Engineer: The target is an effector binding domain-containing protein from Bacteroidota: MQKIQVPAKYIIGIAIRTTNQNEQSALDIPQLWNDFHTQQIQAKIPAKRSEDIYAIYTDYESDFTAAYTTIIGCEVETLAEIPEGMVGHIIPSGSYTKIDVRGNLLENIVLHAWVKIWNSPNLERTYTSDFEVYGPKAQNPLQAEVALYLATTSC

The starting minibinder is: MSRRKRRLVRELARRLGADSVEAALDDDDSDNVPALLRVDGYYYVVYVYPDGSYLVYAALRAR

Backbone model:
Amino acid sequence: MQKIQVPAKYIIGIAIRTTNQNEQSALDIPQLWNDFHTQQIQAKIPAKRSEDIYAIYTDYESDFTAAYTTIIGCEVETLAEIPEGMVGHIIPSGSYTKIDVRGNLLENIVLHAWVKIWNSPNLERTYTSDFEVYGPKAQNPLQAEVALYLATTSC
Amino acid sequence: MSRRKRRLVRELARRLGADSVEAALDDDDSDNVPALLRVDGYYYVVYVYPDGSYLVYAALRAR
């Protein structure tokens, strides 16, 4: 794990409020991924900085055991024009712990990484915004690299 | 992979209008089938359940 400074990022995408309680997120987050494709969200986001897909976890009520918002979207140049049905979000500038997750996405490697994070109380999470980046290294889902960014204290 | 699991994936691919089934995993400890479908220019990373329902874990633009 590597601490890294990340500049603020403007995001436009679609969102859902969910919780890990009663496995609610195990239904909500997949539905959001499905909506992202069927509503052609990636194509409709204006002024994209890249086609990288961001999955963002934010607006935590407290920690990972309570409610939070999930956003799937892209980094954009500006939040001046947000399409109907979409939301804007700012990933705060600050200190993050970067975790590179490598393997076959069919083996649920991203979820396995989150389970390890949840079982690691010493990470000093700040619960501002956490995010996953699906960039060029994730374009082969059978041999992917996904970057996880975990908001943590700067110390 | 068992005939039942192959049928589950093939039937889902038809329902979604998938261009192809790129891969599927046979996990002997699970009745669910992780699969990679190509749907309308996207890779769908899905989990297919025995009742034919499914969950999308990622939808990533192909090529």
């Amino acid at each position: 794990m590597q601490k890294i400074q990340v500049p603020a990022k403007y995001i436009i995408g679609i969102a859902i409020r969910t919780t890990n309680q009663n496995e609610q997120s195990a239904l909500d987050i997949p539905q959001l991924w499905n909506d992202f494709h069927t509503q052609q969200i990636q194509a409709k986001i204006p002024a994209k900085r890249s086609e990288d897909i961001y999955a963002i976890y934010t607006d935590y009520e407290s920690d990972f055991t309570a409610a939070y918002t999930t956003i799937i979207g892209c980094e954009v140049e500006t939040l001046a024009e947000i399409p109907e049905g979409m939301v804007g979000h700012i990933i705060p500038s600050g200190s993050y712990t970067k975790i590179d997750v490598r393997g076959n996405l069919l083996e649920n490697i991203v979820l396995h990484a989150w389970v390890k994070i949840w079982n690691s109380p010493n990470l000093e999470r700040t619960y501002t915004s956490d995010f996953e980046v699906y960039g060029p290294k994730a374009q082969n889902p059978l041999q992917a690299e996904v970057a996880l960014y975990l908001a943590t204290t700067s110390c | 992979m068992s005939r039942r699991k192959r049928r589950l994936v093939r039937e889902l691919a038809r329902r979604l209008g998938a261009d192809s089934v790129e891969a599927a995993l046979d996990d002997d400890d699970s009745d669910n089938v992780p699969a990679l479908l190509r749907v309308d220019g996207y890779y769908y990373v899905v989990y297919v359940y025995p009742d034919g329902s499914y969950l999308v874990y990622a939808a990533l633009r192909a090529r």

Analyst: All structures and outcomes here are computed, not measured, with each effect judged by comparing how predicted interfaces score.

Engineer: What does the binder replacement A35->I do?

Analyst: A35, on strand 2, only grazes target L106. Predicted binding is far weaker with isoleucine, so the start remains the baseline. No reliable pose emerges; perhaps a branched side chain lacks room here.

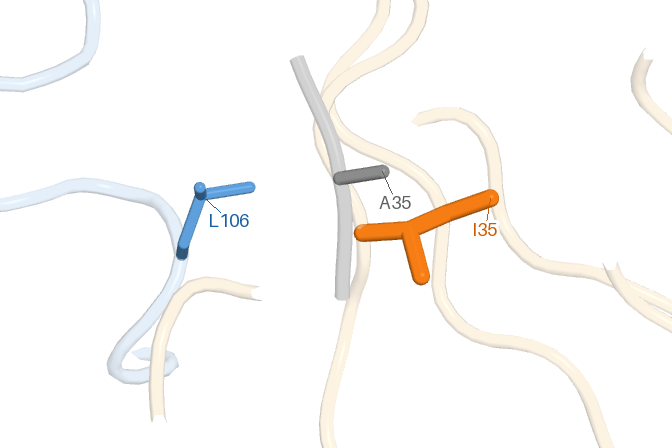
A35->I near target L106, with the old side chain gray, the new one orange and the target blue. Here and below, any dashes link polar atoms that lie close in one sampled model; the description keeps to bonds found in a majority of the models.

Engineer: And Y42->F?

Analyst: Y42, on strand 3, rests against target H37 and hydrogen-bonds to target Q42. The variant ranks far worse and cannot be placed confidently. Phenylalanine lacks only the hydroxyl, which suggests that hydrogen bond matters.

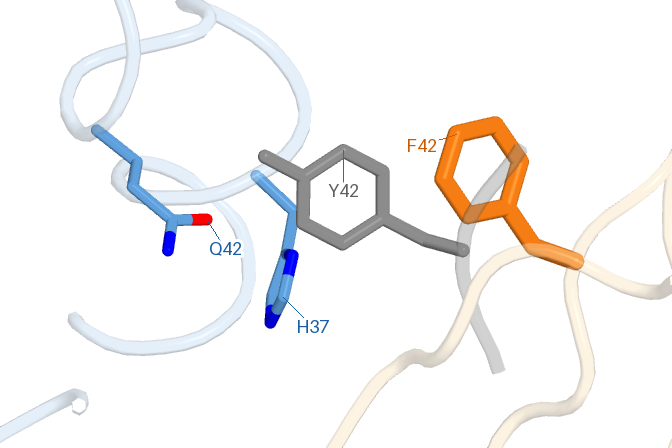
Y42->F beside target H37 and Q42.

Engineer: What about Y43->H + A58->G?

Analyst: Y43 lies against target P141, and A58, on strand 4, against target W33. The pair is predicted to impair binding severely, leaving the pose uncertain. Both shed nonpolar surface, and glycine may loosen the strand, but their effects cannot be separated.

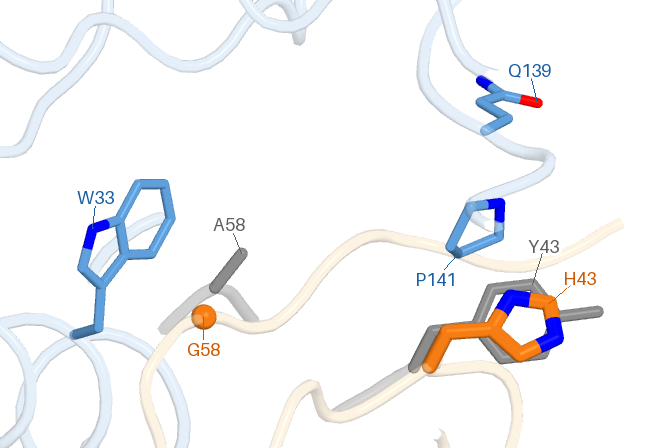
Y43->H + A58->G with target W33, Q139 and P141.

Engineer: How does L60->I fare?

Analyst: L60, on strand 4, contacts target W33 and Y134. Isoleucine is far inferior by the score. It keeps only Y134, and since the side chains are equal in size, branching nearer the backbone probably fits poorly.

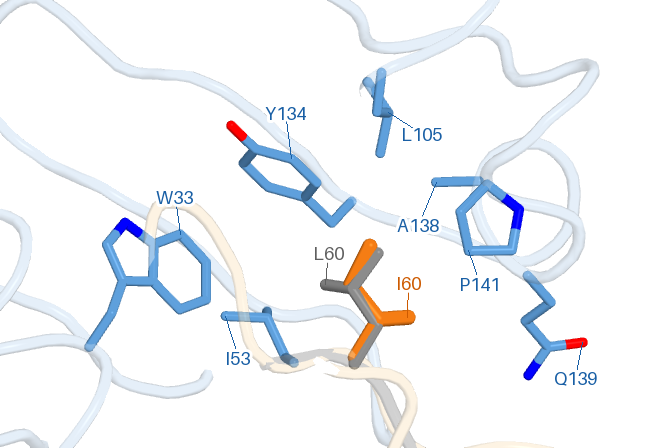
L60->I among target residues including W33 and Y134.

Engineer: Next door, R61->M?

Analyst: R61 brushes target Q42, A43 and E51. This ranks far worse, with no dependable pose. Methionine is long but neutral, so lost attraction to the acidic E51 is a plausible cause.

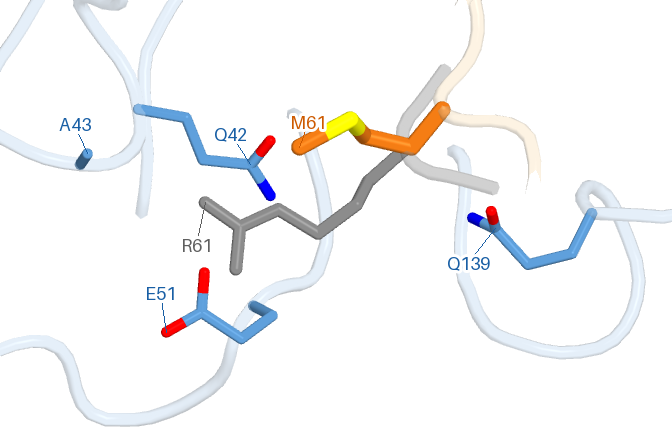
R61->M near target Q42, A43 and E51.

Engineer: What happens with L25->W + L60->T?

Analyst: L25, on strand 1, meets target L106, while L60 meets target W33 and Y134. Predicted binding is much weaker, and the pose is unresolved. Tryptophan might crowd its site, or threonine might be too small and polar for those rings.

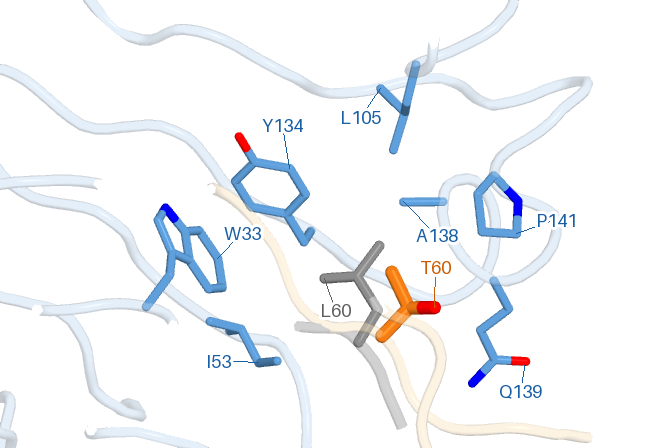
L60->T, overlaid on the earlier design's pose, near target W33 and Y134.

Engineer: And Y43->F + Y47->Q?

Analyst: Both are on strand 3, where Y43 touches target P141 and Y47 has no consistent target contact. The pair ranks better and becomes the baseline. F43 retains P141 and Q47 still has no steady partner, so the contacts do not explain the gain.

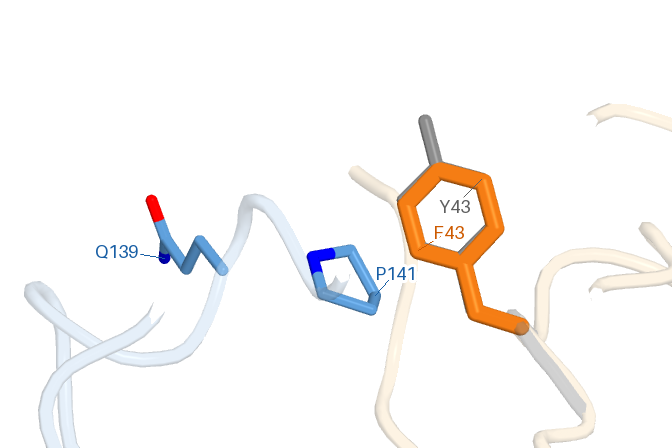
Y43->F beside target Q139 and P141.

Engineer: What does V45->T do?

Analyst: In this baseline, V45 on strand 3 nestles against target L105 and L106. Threonine is predicted to weaken binding greatly. It keeps only L106, and binder V39 loses its backbone hydrogen bond to target H37. The shapes are similar, so a hydroxyl among leucines is the likely problem.

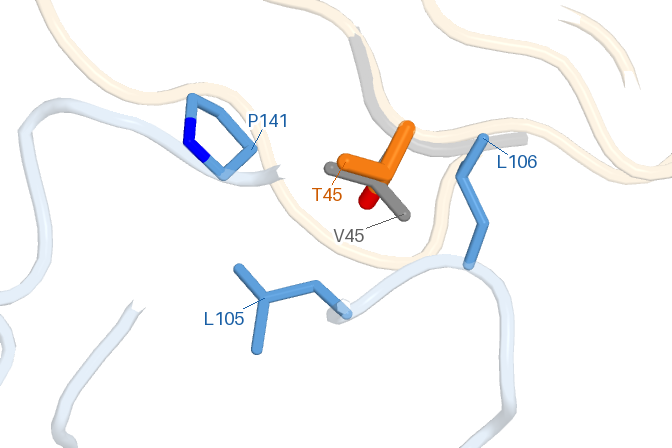
V45->T with target L105, L106 and P141.

Engineer: How about L25->V?

Analyst: L25 leans on target L106. Valine ranks worse, although it keeps that contact and binder R63 gains one with target Q139. The shorter side chain may cover L106 less well.

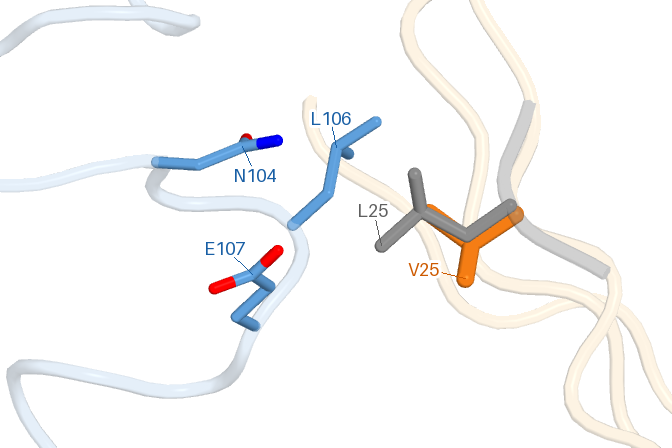
L25->V near target N104, L106 and E107.

Engineer: And the trial with V39->R + F43->Y?

Analyst: V39, on strand 2, holds target H37 through packing and a backbone hydrogen bond; F43 meets target P141. Predicted binding is weaker. Y43 keeps P141, but R39 hardly reaches H37, and binder Y44 loses its hydrogen bond to target N34. The looser hold on H37 may be responsible, though neither replacement is isolated.

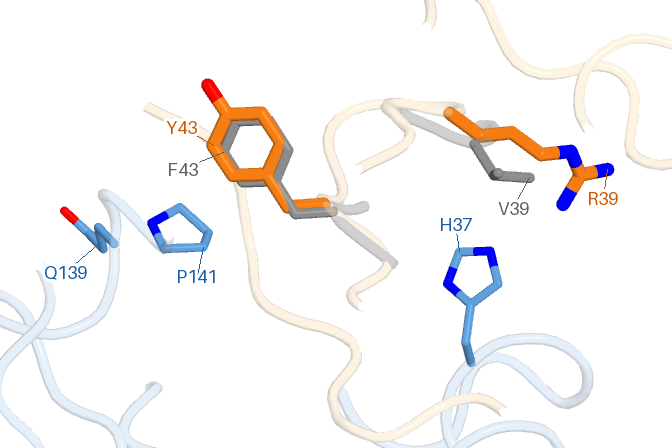
V39->R + F43->Y with target H37, Q139 and P141.

Engineer: What comes of Q47->S + Y57->V?

Analyst: Q47 has no steady target partner. Y57, on strand 4, covers target P30 and makes a backbone hydrogen bond to target W33. The pair is far inferior by the score. S47 remains unengaged, V57 keeps the bond but loses P30, and binder L55 loses target L27. Whether those losses cause the drop is unclear.

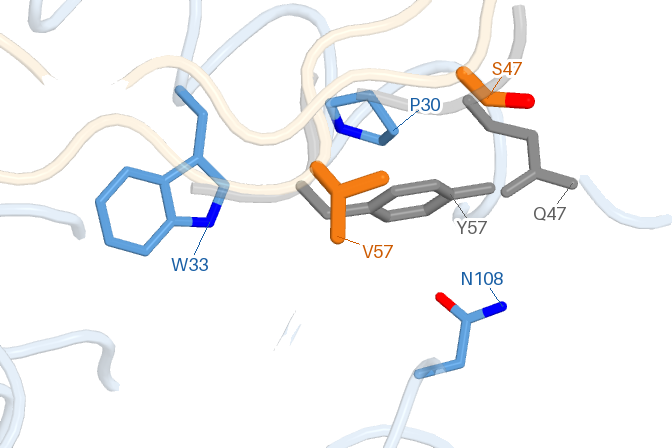
Q47->S + Y57->V with target P30, W33 and N108.

Engineer: And Q47->N + A59->W?

Analyst: Q47 lacks lasting contacts, while A59, on strand 4, skims target W33, F36, H37 and I53. This ranks far worse and yields no trustworthy pose. Tryptophan probably overfills that space, though asparagine could contribute.

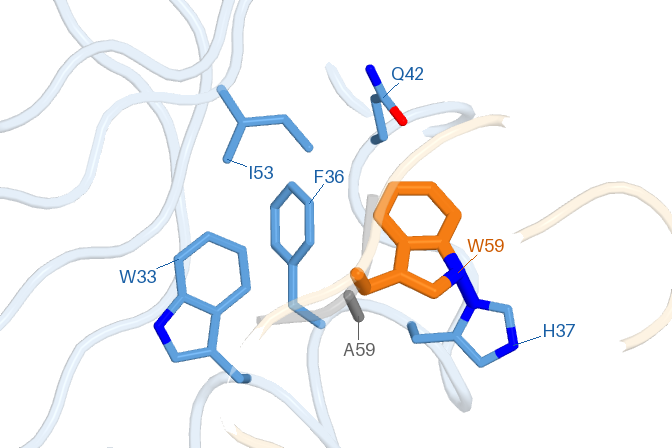
A59->W among target W33, F36, H37 and I53.

Engineer: What about L36->F + D40->H?

Analyst: L36, on strand 2, fits against target L106, P141 and L142; D40, in a loop, grazes target H37. Predicted binding is much weaker, with no settled pose. The phenyl ring may be too bulky, or the loop's lost charge may matter.

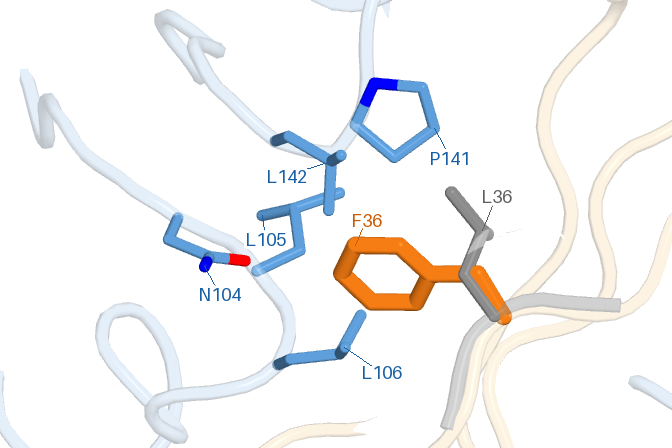
L36->F, overlaid on the earlier design's pose, near target L106, P141 and L142.

Engineer: How does Y44->L fare?

Analyst: Y44, on strand 3, hydrogen-bonds to target N34 and H37 and presses against H37. Leucine is predicted to improve binding and joins the baseline. It keeps the H37 packing without either bond, and binder L60 loses target W33. Those bonds may scarcely repay the cost of displacing water, making a compact nonpolar contact preferable.

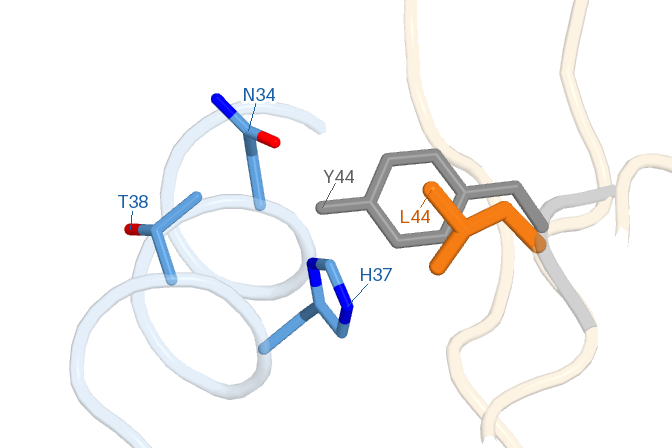
Y44->L beside target N34, H37 and T38.

Engineer: And A58->V + R61->A?

Analyst: A58 touches target W33, and R61 now forms a salt bridge with target E51. The pair ranks worse. V58 adds target Y134 and binder L60 adds target A138, but the salt bridge disappears, as does binder Y42's hydrogen bond to target Q42. The polar losses plausibly outweigh the added packing.

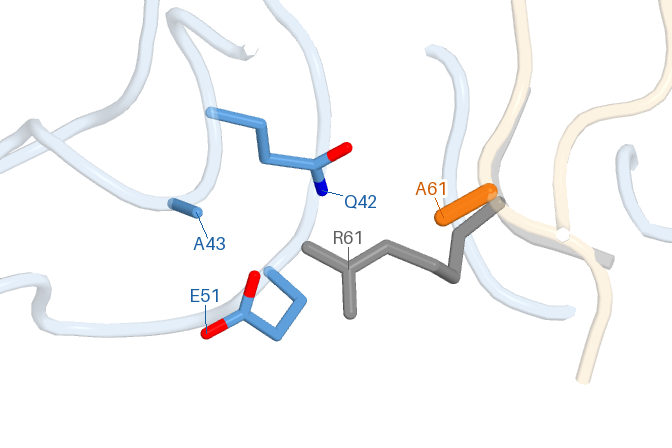
R61->A near target Q42, A43 and E51.

Engineer: What does F43->Y + Y57->L do?

Analyst: F43 contacts target P141, and Y57 target P30 and W33. The ranking is essentially unchanged, so the baseline stays. Y43 keeps P141 and L57 the backbone bond to W33, while the P30 contact and binder L55's contact with target L27 vanish. Q47->S + Y57->V loses these too, so its drop may instead reflect serine or valine's shape.

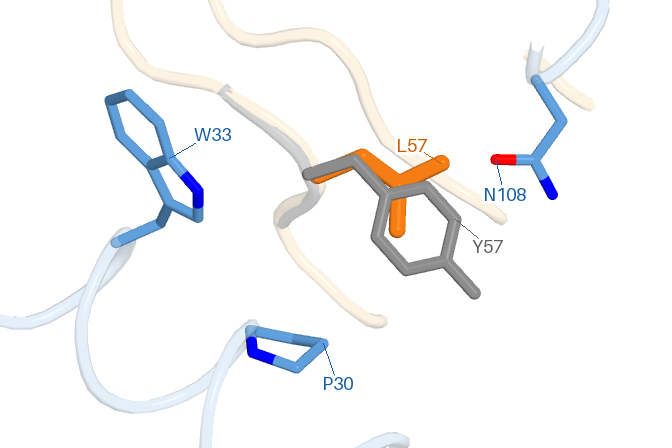
Y57->L with target P30, W33 and N108.

Engineer: How about A35->W + R61->N?

Analyst: A35 lightly touches target L106, and R61 pairs with target E51. The variant is far inferior by the score and has no reliable placement. Crowding and charge loss could both contribute, in line with the single replacements at these positions.

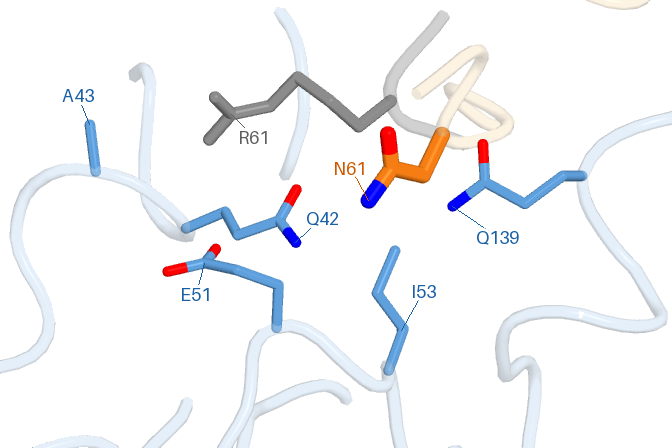
R61->N, overlaid on the earlier design's pose, near target Q42, A43 and E51.

Engineer: And L25->K?

Analyst: L25 still rests on target L106. Lysine is predicted to weaken binding. It makes no steady contact; binder A24 picks up L106, and binder E22 takes over target L142 from A23. A charged side chain probably suits this nonpolar patch poorly.

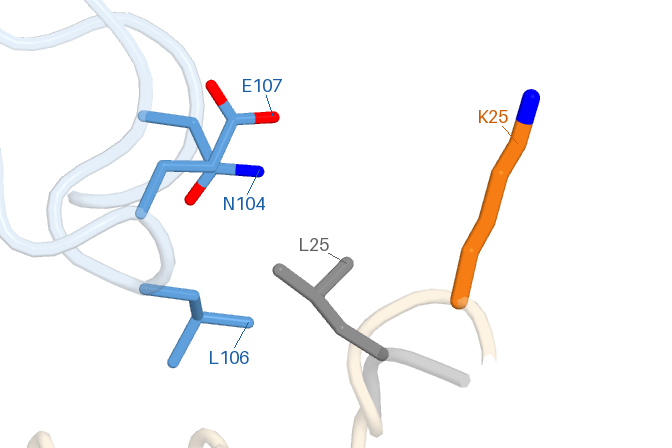
L25->K near target N104, L106 and E107.

Engineer: Which design ranks highest overall?

Analyst: The one carrying Y43->F + Y44->L + Y47->Q ranks far better than the start and has a confidently predicted interface: MSRRKRRLVRELARRLGADSVEAALDDDDSDNVPALLRVDGYFLVVQVYPDGSYLVYAALRAR

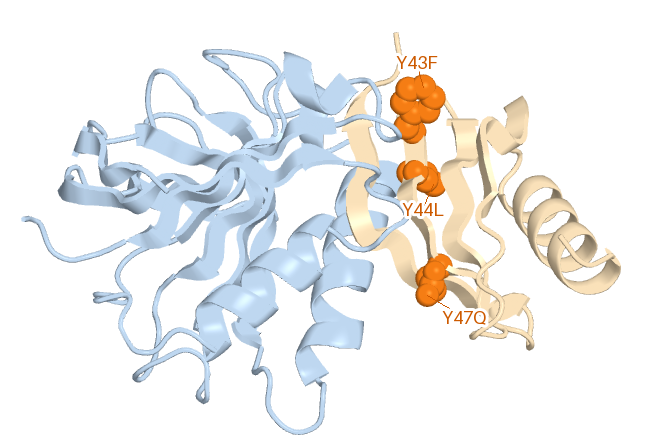
The final complex, with the target pale blue, the binder pale orange and side chains differing from the start as orange spheres.

Engineer: What does this target want from a binder?

Analyst: The predictions favor strands presenting closely fitted nonpolar side chains: binder L25, L36 and V45 around target L106, an aromatic ring at position 43 against target P141, L44 against target H37, and L60 against target Y134. They also favor binder Y42's hydroxyl for target Q42 and R61's positive charge for target E51. Binder V39 and Y57 supply backbone hydrogen bonds to target H37 and W33, and leucine appears tolerable at 57. Binder Q47 is retained, though its own contribution is unresolved.

On the binder, they favor keeping positions 35 and probably 59 small. They argue against polar side chains facing the target's leucine patch, shortening L25, branching near the backbone at 60, and removing the charge at 61.